A binder for this site has to cover a long, mostly helical surface where methionines, leucines and a tryptophan lie among asparagines and charged side chains. It must bury the greasy groups without stranding the polar ones away from water. The target is the uncharacterized 11.5 kDa protein of the IAP2-VLF1 intergenic region of Autographa californica nuclear polyhedrosis virus.

Target sequence: MNTSVDVVTKLIHLQNNVLDIMREVDQYLNSDTPDYTIESLNAPGKQFDFLDEMLTKKLIESNAIVFDEKSKNLKIIHNNINMCLNWCINLITIKHYVQ

The starting design, an 82-residue minibinder, meets it mainly through helices 1 and 4.

Starting sequence: MSEFLKKKLKKERAKLRGAIFLMKKLSESNDYSLEALNETLEEFKKENPEFVEEYEEEYKKVYESWKKVIEEEEEEEEEEEE

Co-folded model of the target and the binder:
Amino acid sequence: MNTSVDVVTKLIHLQNNVLDIMREVDQYLNSDTPDYTIESLNAPGKQFDFLDEMLTKKLIESNAIVFDEKSKNLKIIHNNINMCLNWCINLITIKHYVQ
Amino acid sequence: MSEFLKKKLKKERAKLRGAIFLMKKLSESNDYSLEALNETLEEFKKENPEFVEEYEEEYKKVYESWKKVIEEEEEEEEEEEE
């Protein structure tokens, strides 16, 4: 039976979550002291661990989504999500070793 | 600190800013066609002229990656109709 509406909802929600994380990654990359919510995330190493965990969880979530391979828009959304997640992981990793 | 790594980080961050803009605009329109991508590209250039001038190559890489995904899906769609 049709589950494509459920998959669309999952992918759109994931896309919005990933966009929020990408904005946090951008701030992390640009900051010498990258702390907006400060009590538990005061140091660059803690920010890296947080972002790495969130990005990895979203990548796992994305790879677990099963959908109709014939849907053009869903494939585009899914591929763009994965591209952005892998890219962000690479970027925060580079930043972490530079510090 | 490695100057190579600093340069790489700046270039990759520029690509990230382009990708953020593209994903935001495409998700807002819910339109993932090549036409929508091209319109979003022109909008990005209007809003970020200095960025595009300085990081044109990086932005092109992001654009081509997204264009390739769209083109591959269009080819698959045509095969299904035949």

Each mutant is built on and compared with the template, meaning the best design so far. All structures and binding effects here are computed, and only experiments could confirm them.

## Mutant 1: Y32W

Binder loop residue Y32 hydrogen-bonds to target Q15 and rests against N73, I76 and I77. In the Y32W variant, the predicted interaction is preserved, and the template stays. Tryptophan keeps both isoleucines and reaches target N80, which may offset losing the hydrogen bond.

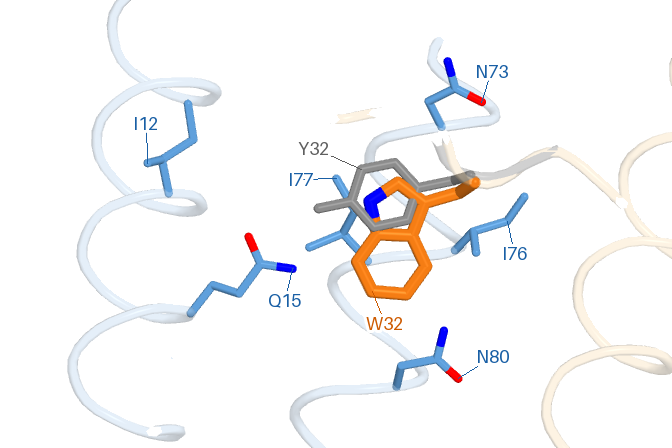
Y32W, with the old side chain gray, the new one orange and target I12, Q15, N73, I76, I77 and N80 blue. These views use one predicted model apiece and draw its polar contacts as dashes; the text counts only contacts that most of the models share.

## Mutant 2: M1F and K15I

The binder's M1 has no stable partner, while K15 in helix 1 touches target W87. With M1F and K15I, the binder is expected to bind less readily. F1 finds no partner, I15 still meets W87, and binder L5 and L16 lose contacts. Neither substitution can be blamed individually.

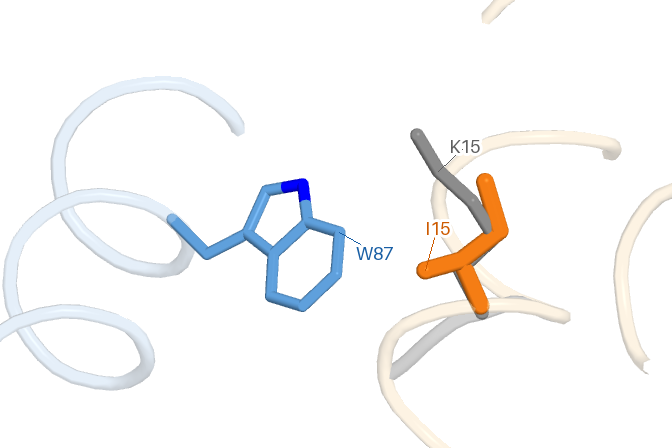
K15I beside target W87.

## Mutant 3: K61E

Binder K61, in helix 4, makes no lasting contact with the target. For K61E, the model expects binding to rise, and this becomes the template. Glutamate makes no lasting contact either, so the contacts do not explain the gain.

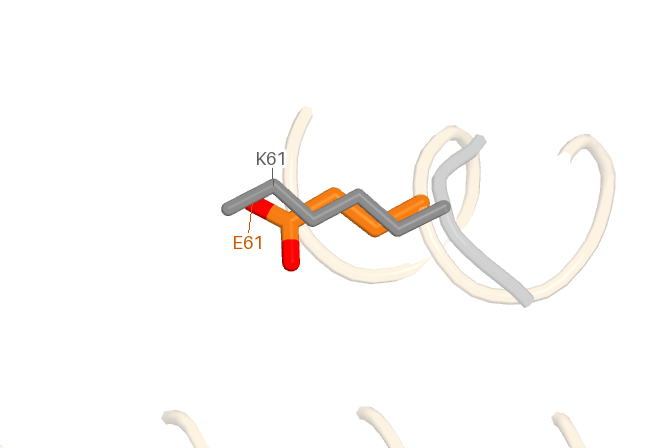
K61E, with no target residue near enough to draw.

## Mutant 4: V69F

Binder V69, in helix 4, lies against target I76 and N79. The V69F variant is predicted to bind less tightly than the template. The ring adds target K75, but binder S65 and W66 lose target M83, suggesting that the bulk unseats the preceding helical turn.

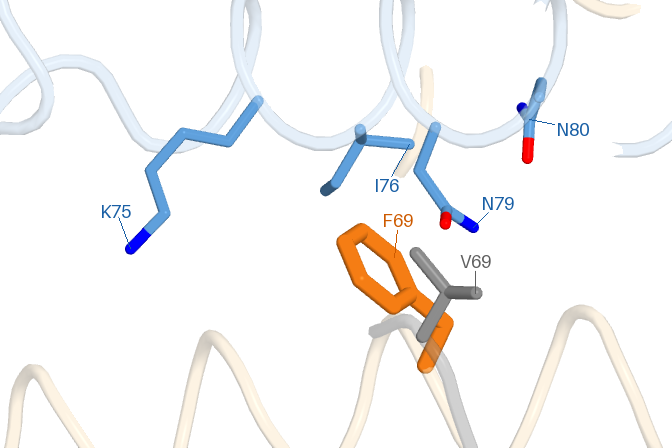
V69F with target K75, I76, N79 and N80.

## Mutant 5: M23L

From helix 1, binder M23 spans target Q15 and L19 on one side and N80 and C84 on the other. In the M23L variant, the modelled interaction is weakened. Leucine retains only Q15 and L19; with these neighbours, the shorter, branched side chain probably fills the space less well.

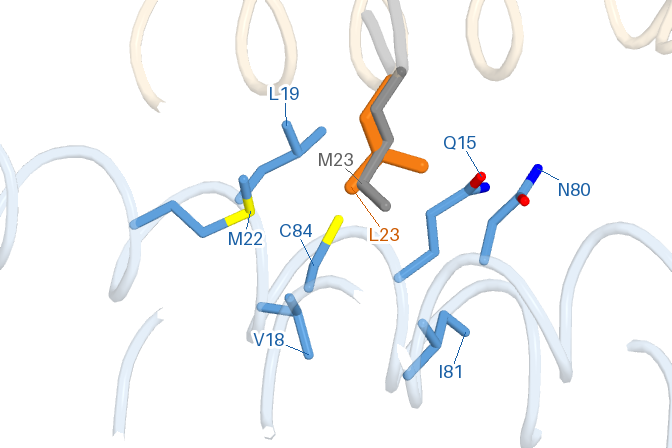
M23L with target Q15, V18, L19, M22, N80, I81 and C84.

## Mutant 6: M23L and S65G

Here M23L comes with S65G, at a helix 4 serine that touches target M83. So changed, the binder is expected to bind less readily. Leucine again misses target N80 and C84, and glycine only grazes M83. Glycine might also loosen the helix, though M23L is already unfavorable without it.

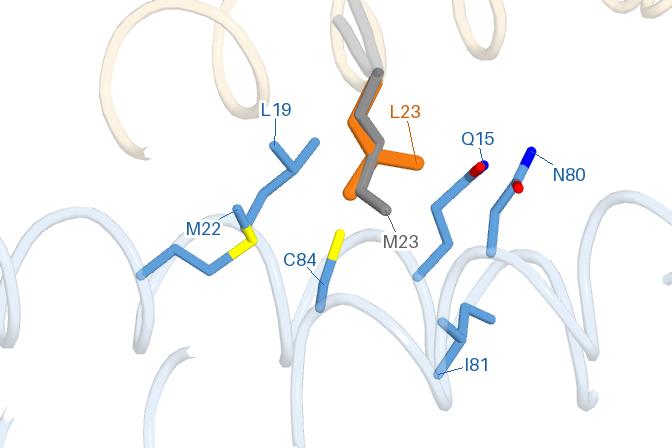
M23L in this pair, with target Q15, L19, M22, N80, I81 and C84.

## Mutant 7: L16Y

Binder L16, in helix 1, nestles among target M22, V25, D26 and L91. For L16Y, the model expects binding to fall. Tyrosine keeps these partners, adds target L29 and C88, and hydrogen-bonds to the target backbone. Yet binder A19 loses target W87, so making room for the ring may cost more than its contacts repay.

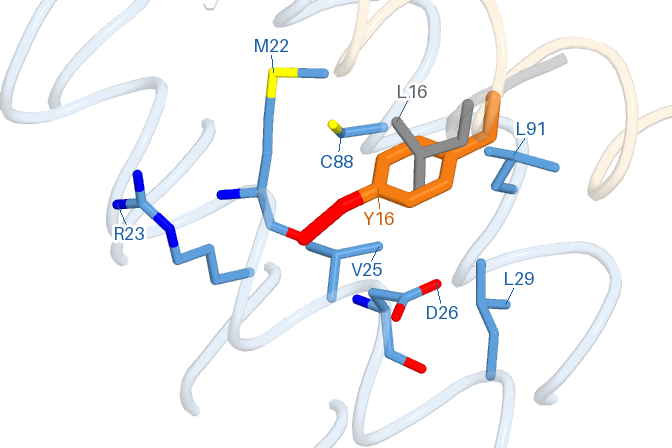
L16Y with target M22, R23, V25, D26, L29, C88 and L91.

## Mutant 8: E73Q

Binder E73, in helix 4, lies along target K72, K75 and I76 and hydrogen-bonds to N79. The E73Q variant is predicted to bind about as well as the template, which is retained. Glutamine keeps the packing without the hydrogen bond, hinting that shape matters more here than charge.

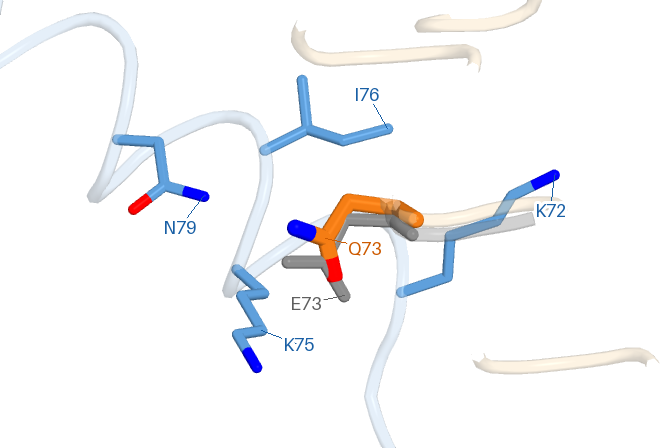
E73Q with target K72, K75, I76 and N79.

## Mutant 9: M23F

M23F replaces the binder methionine that bridges target Q15, L19, N80 and C84. In this variant, the computed interaction is weakened. Phenylalanine gains target V18, M22 and I81 but gives up N80 and C84. A rigid ring apparently cannot follow methionine's flexible path.

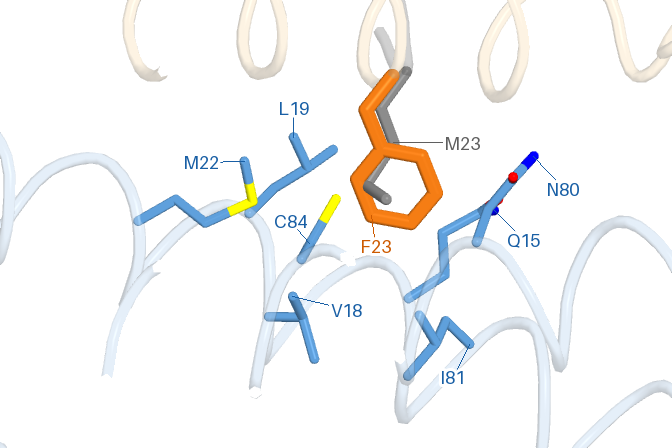
M23F with target Q15, V18, L19, M22, N80, I81 and C84.

## Mutant 10: W66Q

Binder W66, in helix 4, covers target N80 and M83. Carrying W66Q, the binder is expected to bind much as before, and the template stands. Glutamine hydrogen-bonds to N80, an amide pairing that may compensate for the lost packing in this background.

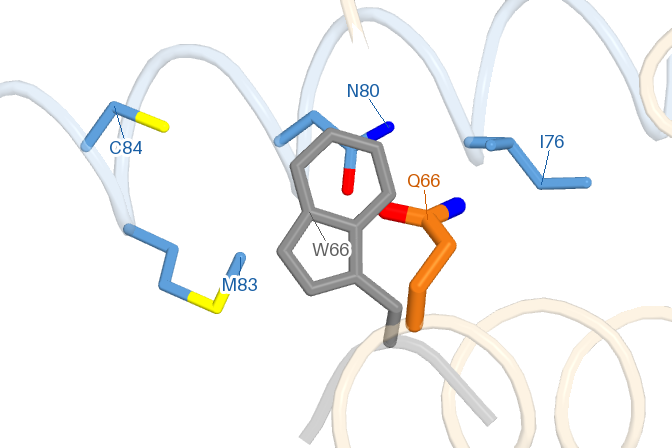
W66Q with target I76, N80, M83 and C84.

## Mutant 11: R13I

Binder R13, in helix 1, touches target L29 and N30 and hydrogen-bonds to the latter. For R13I, the model expects binding to hold, and the template is kept. Isoleucine maintains the packing while binder R17 takes up a hydrogen bond to target N30, perhaps covering the loss.

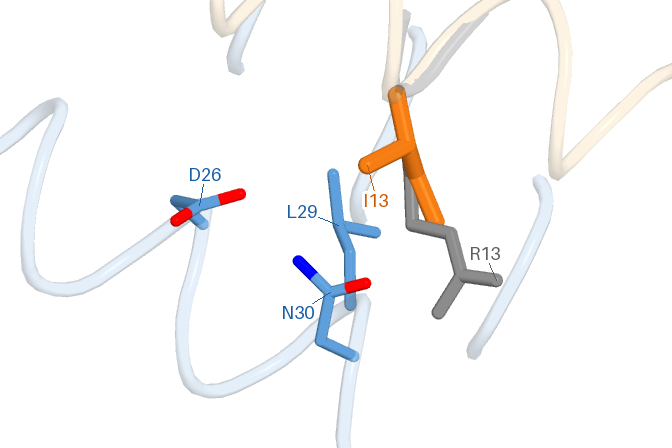
R13I with target D26, L29 and N30.

## Mutant 12: E12G

Binder E12, in helix 1, leans on target L91. The E12G variant is predicted to bind more tightly than the template, and is carried forward with K61E. Glycine scarcely reaches L91, so the benefit may come from removing a charged group from a greasy surface.

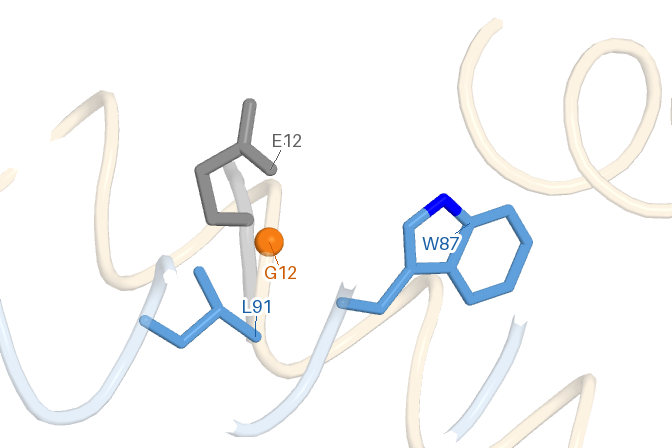
E12G with target W87 and L91.

## Mutant 13: V69W and I70Y

In helix 4, binder V69 and I70 both touch target I76, and V69 also meets N79. In the variant with V69W and I70Y, the predicted interaction is greatly weakened. W69 keeps only N79, Y70 stays on I76, and binder Y32 loses I76. Two large rings probably crowd this patch, though their effects cannot be separated.

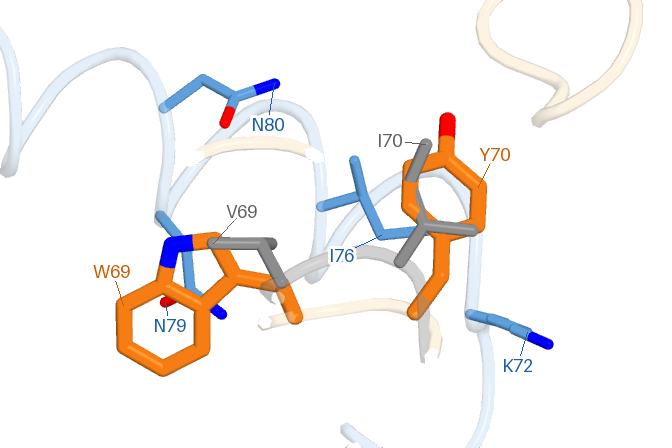
V69W and I70Y with target K72, I76, N79 and N80.

## Mutant 14: S65I and W66Y

In the current template, binder S65 touches target M83 and W87, while W66 covers target N80, M83 and C84. With S65I and W66Y, the binder is expected to bind as before, so neither is adopted. Isoleucine keeps serine's partners and tyrosine loses only C84, suggesting similar coverage overall.

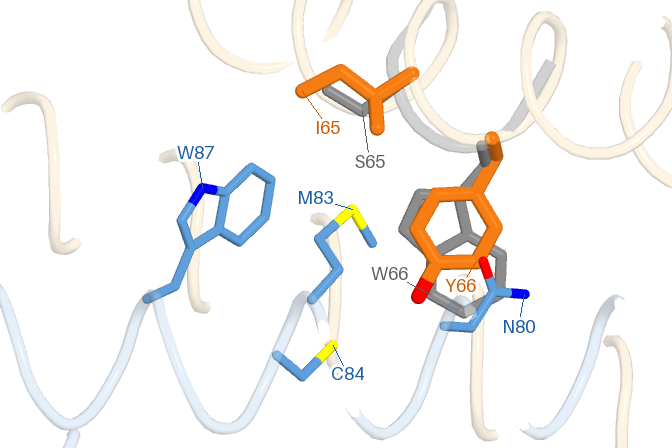
S65I and W66Y with target N80, M83, C84 and W87.

## Mutant 15: W66Q

W66Q recurs, now in the G12 template, where the tryptophan reaches target C84 as well as N80 and M83. The model expects binding to fall. Glutamine again hydrogen-bonds to N80, but both it and binder M23 miss C84. The ring may have more to contribute in this background than in the earlier one.

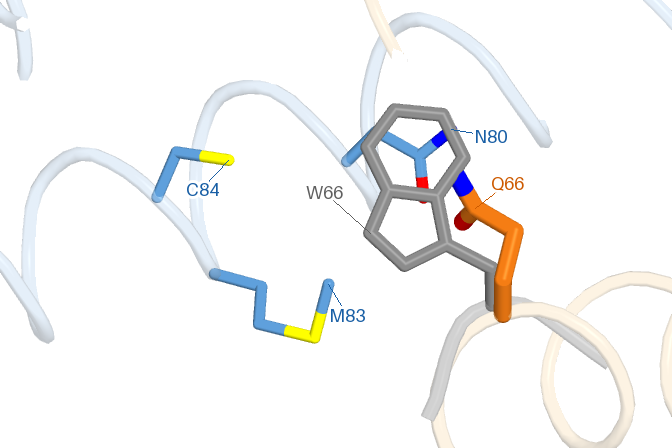
W66Q with target N80, M83 and C84.

## Mutant 16: G12Q and M23L

Binder G12 only brushes target L91, while M23 now contacts target Q15, L19, M22, N80 and C84. The variant with G12Q and M23L is predicted to bind far less tightly than the template. Glutamine settles against L91, and leucine keeps just Q15 and L19. A polar group on greasy surface may compound the lost reach, but G12Q is not tested alone.

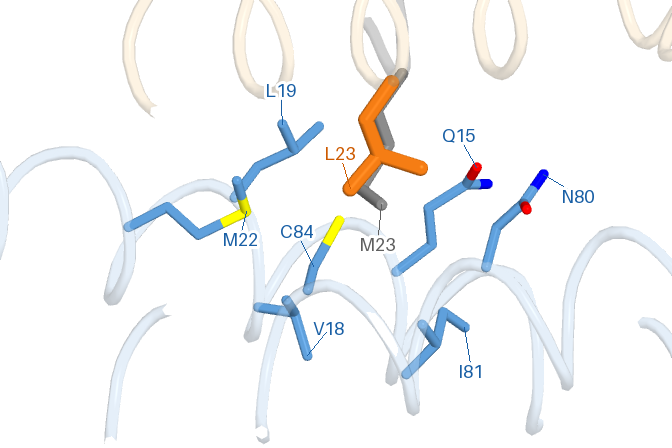
M23L in this pair, with target Q15, V18, L19, M22, N80, I81 and C84.

## Mutant 17: R13H and A19Y

Binder R13 forms a salt bridge with target D26 and contacts L29 and N30; A19, also in helix 1, touches target W87. With R13H and A19Y, the modelled interaction is preserved, and the template remains. Histidine hydrogen-bonds to D26, and tyrosine adds target M83 and C84. Binder V62 and S65 lose their contacts nearby, so gains and losses may cancel.

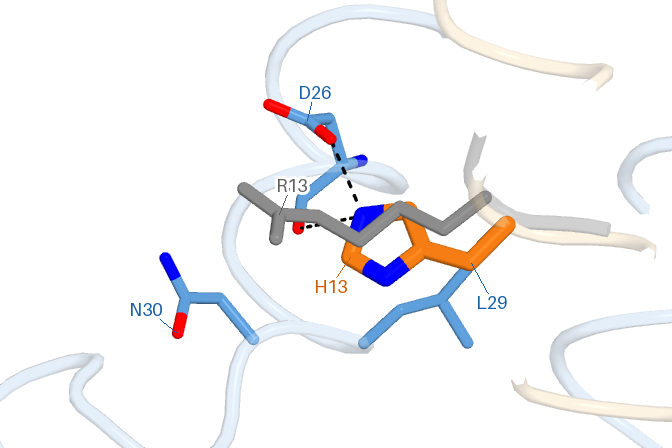
R13H with target D26, L29 and N30.

## Mutant 18: M23L and W66F

Binder M23 and W66 converge from different helices on target N80 and C84. Given M23L and W66F, the binder is expected to bind more readily, and both enter the template. L23 touches target Q15 and L19, F66 covers N80 and M83, and binder S27 gains a hydrogen bond to Q15. Since every leucine mutant retaining W66 fares worse, the two positions probably fit as a pair, although W66F alone is untested.

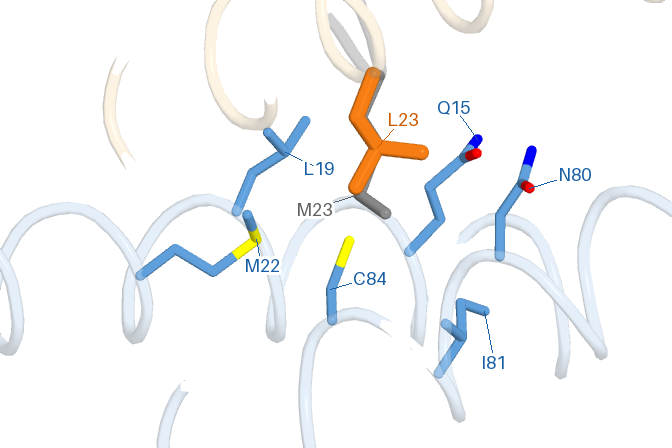
M23L in this pair, with target Q15, L19, M22, N80, I81 and C84.

## Mutant 19: N30Q

The binder's own N30, in a loop, just skims target N73. The N30Q variant is predicted to bind about as well as the template and is not kept. Glutamine also brushes target I12, but both contacts seem too light to matter.

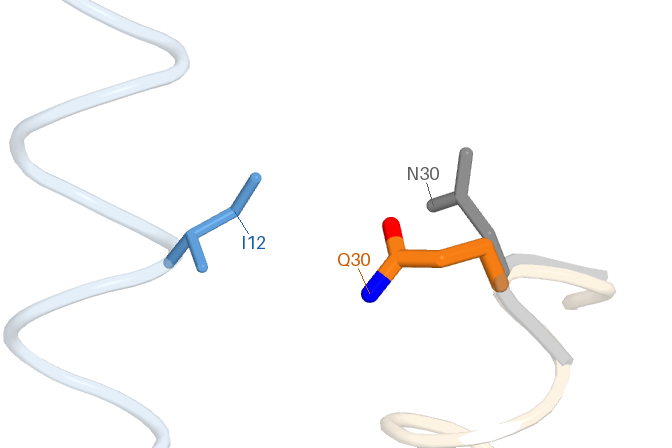
N30Q near target I12.

## The resulting design

The best design overall is mutant 18, carrying E12G, M23L, K61E and W66F. It is predicted to bind far better than the start, and its interface is modelled with confidence.

Final sequence: MSEFLKKKLKKGRAKLRGAIFLLKKLSESNDYSLEALNETLEEFKKENPEFVEEYEEEYKEVYESFKKVIEEEEEEEEEEEE

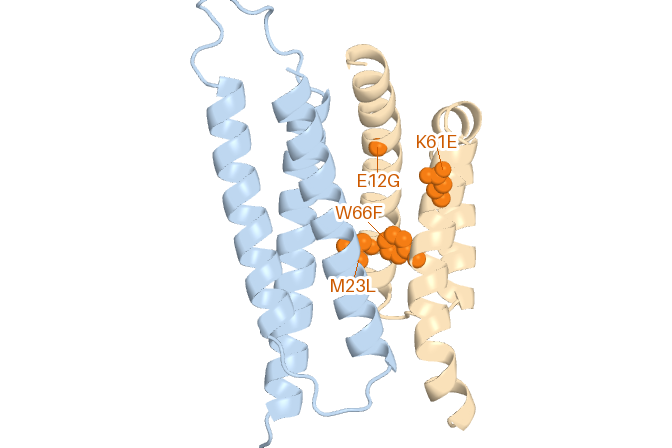
The final complex, with the target pale blue, the binder pale orange and side chains that differ from the start as orange spheres.

The predictions favor compact hydrophobic side chains along both binder helices: L16 against target M22, V25 and L91, and V69 and I70 against target I76. Between them, they favor leucine at binder position 23 together with phenylalanine at 66; beside W66, methionine does better. Glycine is preferred to glutamate at binder position 12, next to target L91, and glutamate to lysine at 61, for reasons the contacts leave open.

Binder R13, Y32 and E73 supply polar contacts, but each tolerates a replacement that keeps most of its packing. The changes to avoid, on these predictions, are aromatic rings at binder positions 16, 23 and 69, leucine at 23 while W66 remains, and glutamine at 66 once G12 is present. The modelled site favors side chains that fit with their neighbours over those that simply touch more of the target.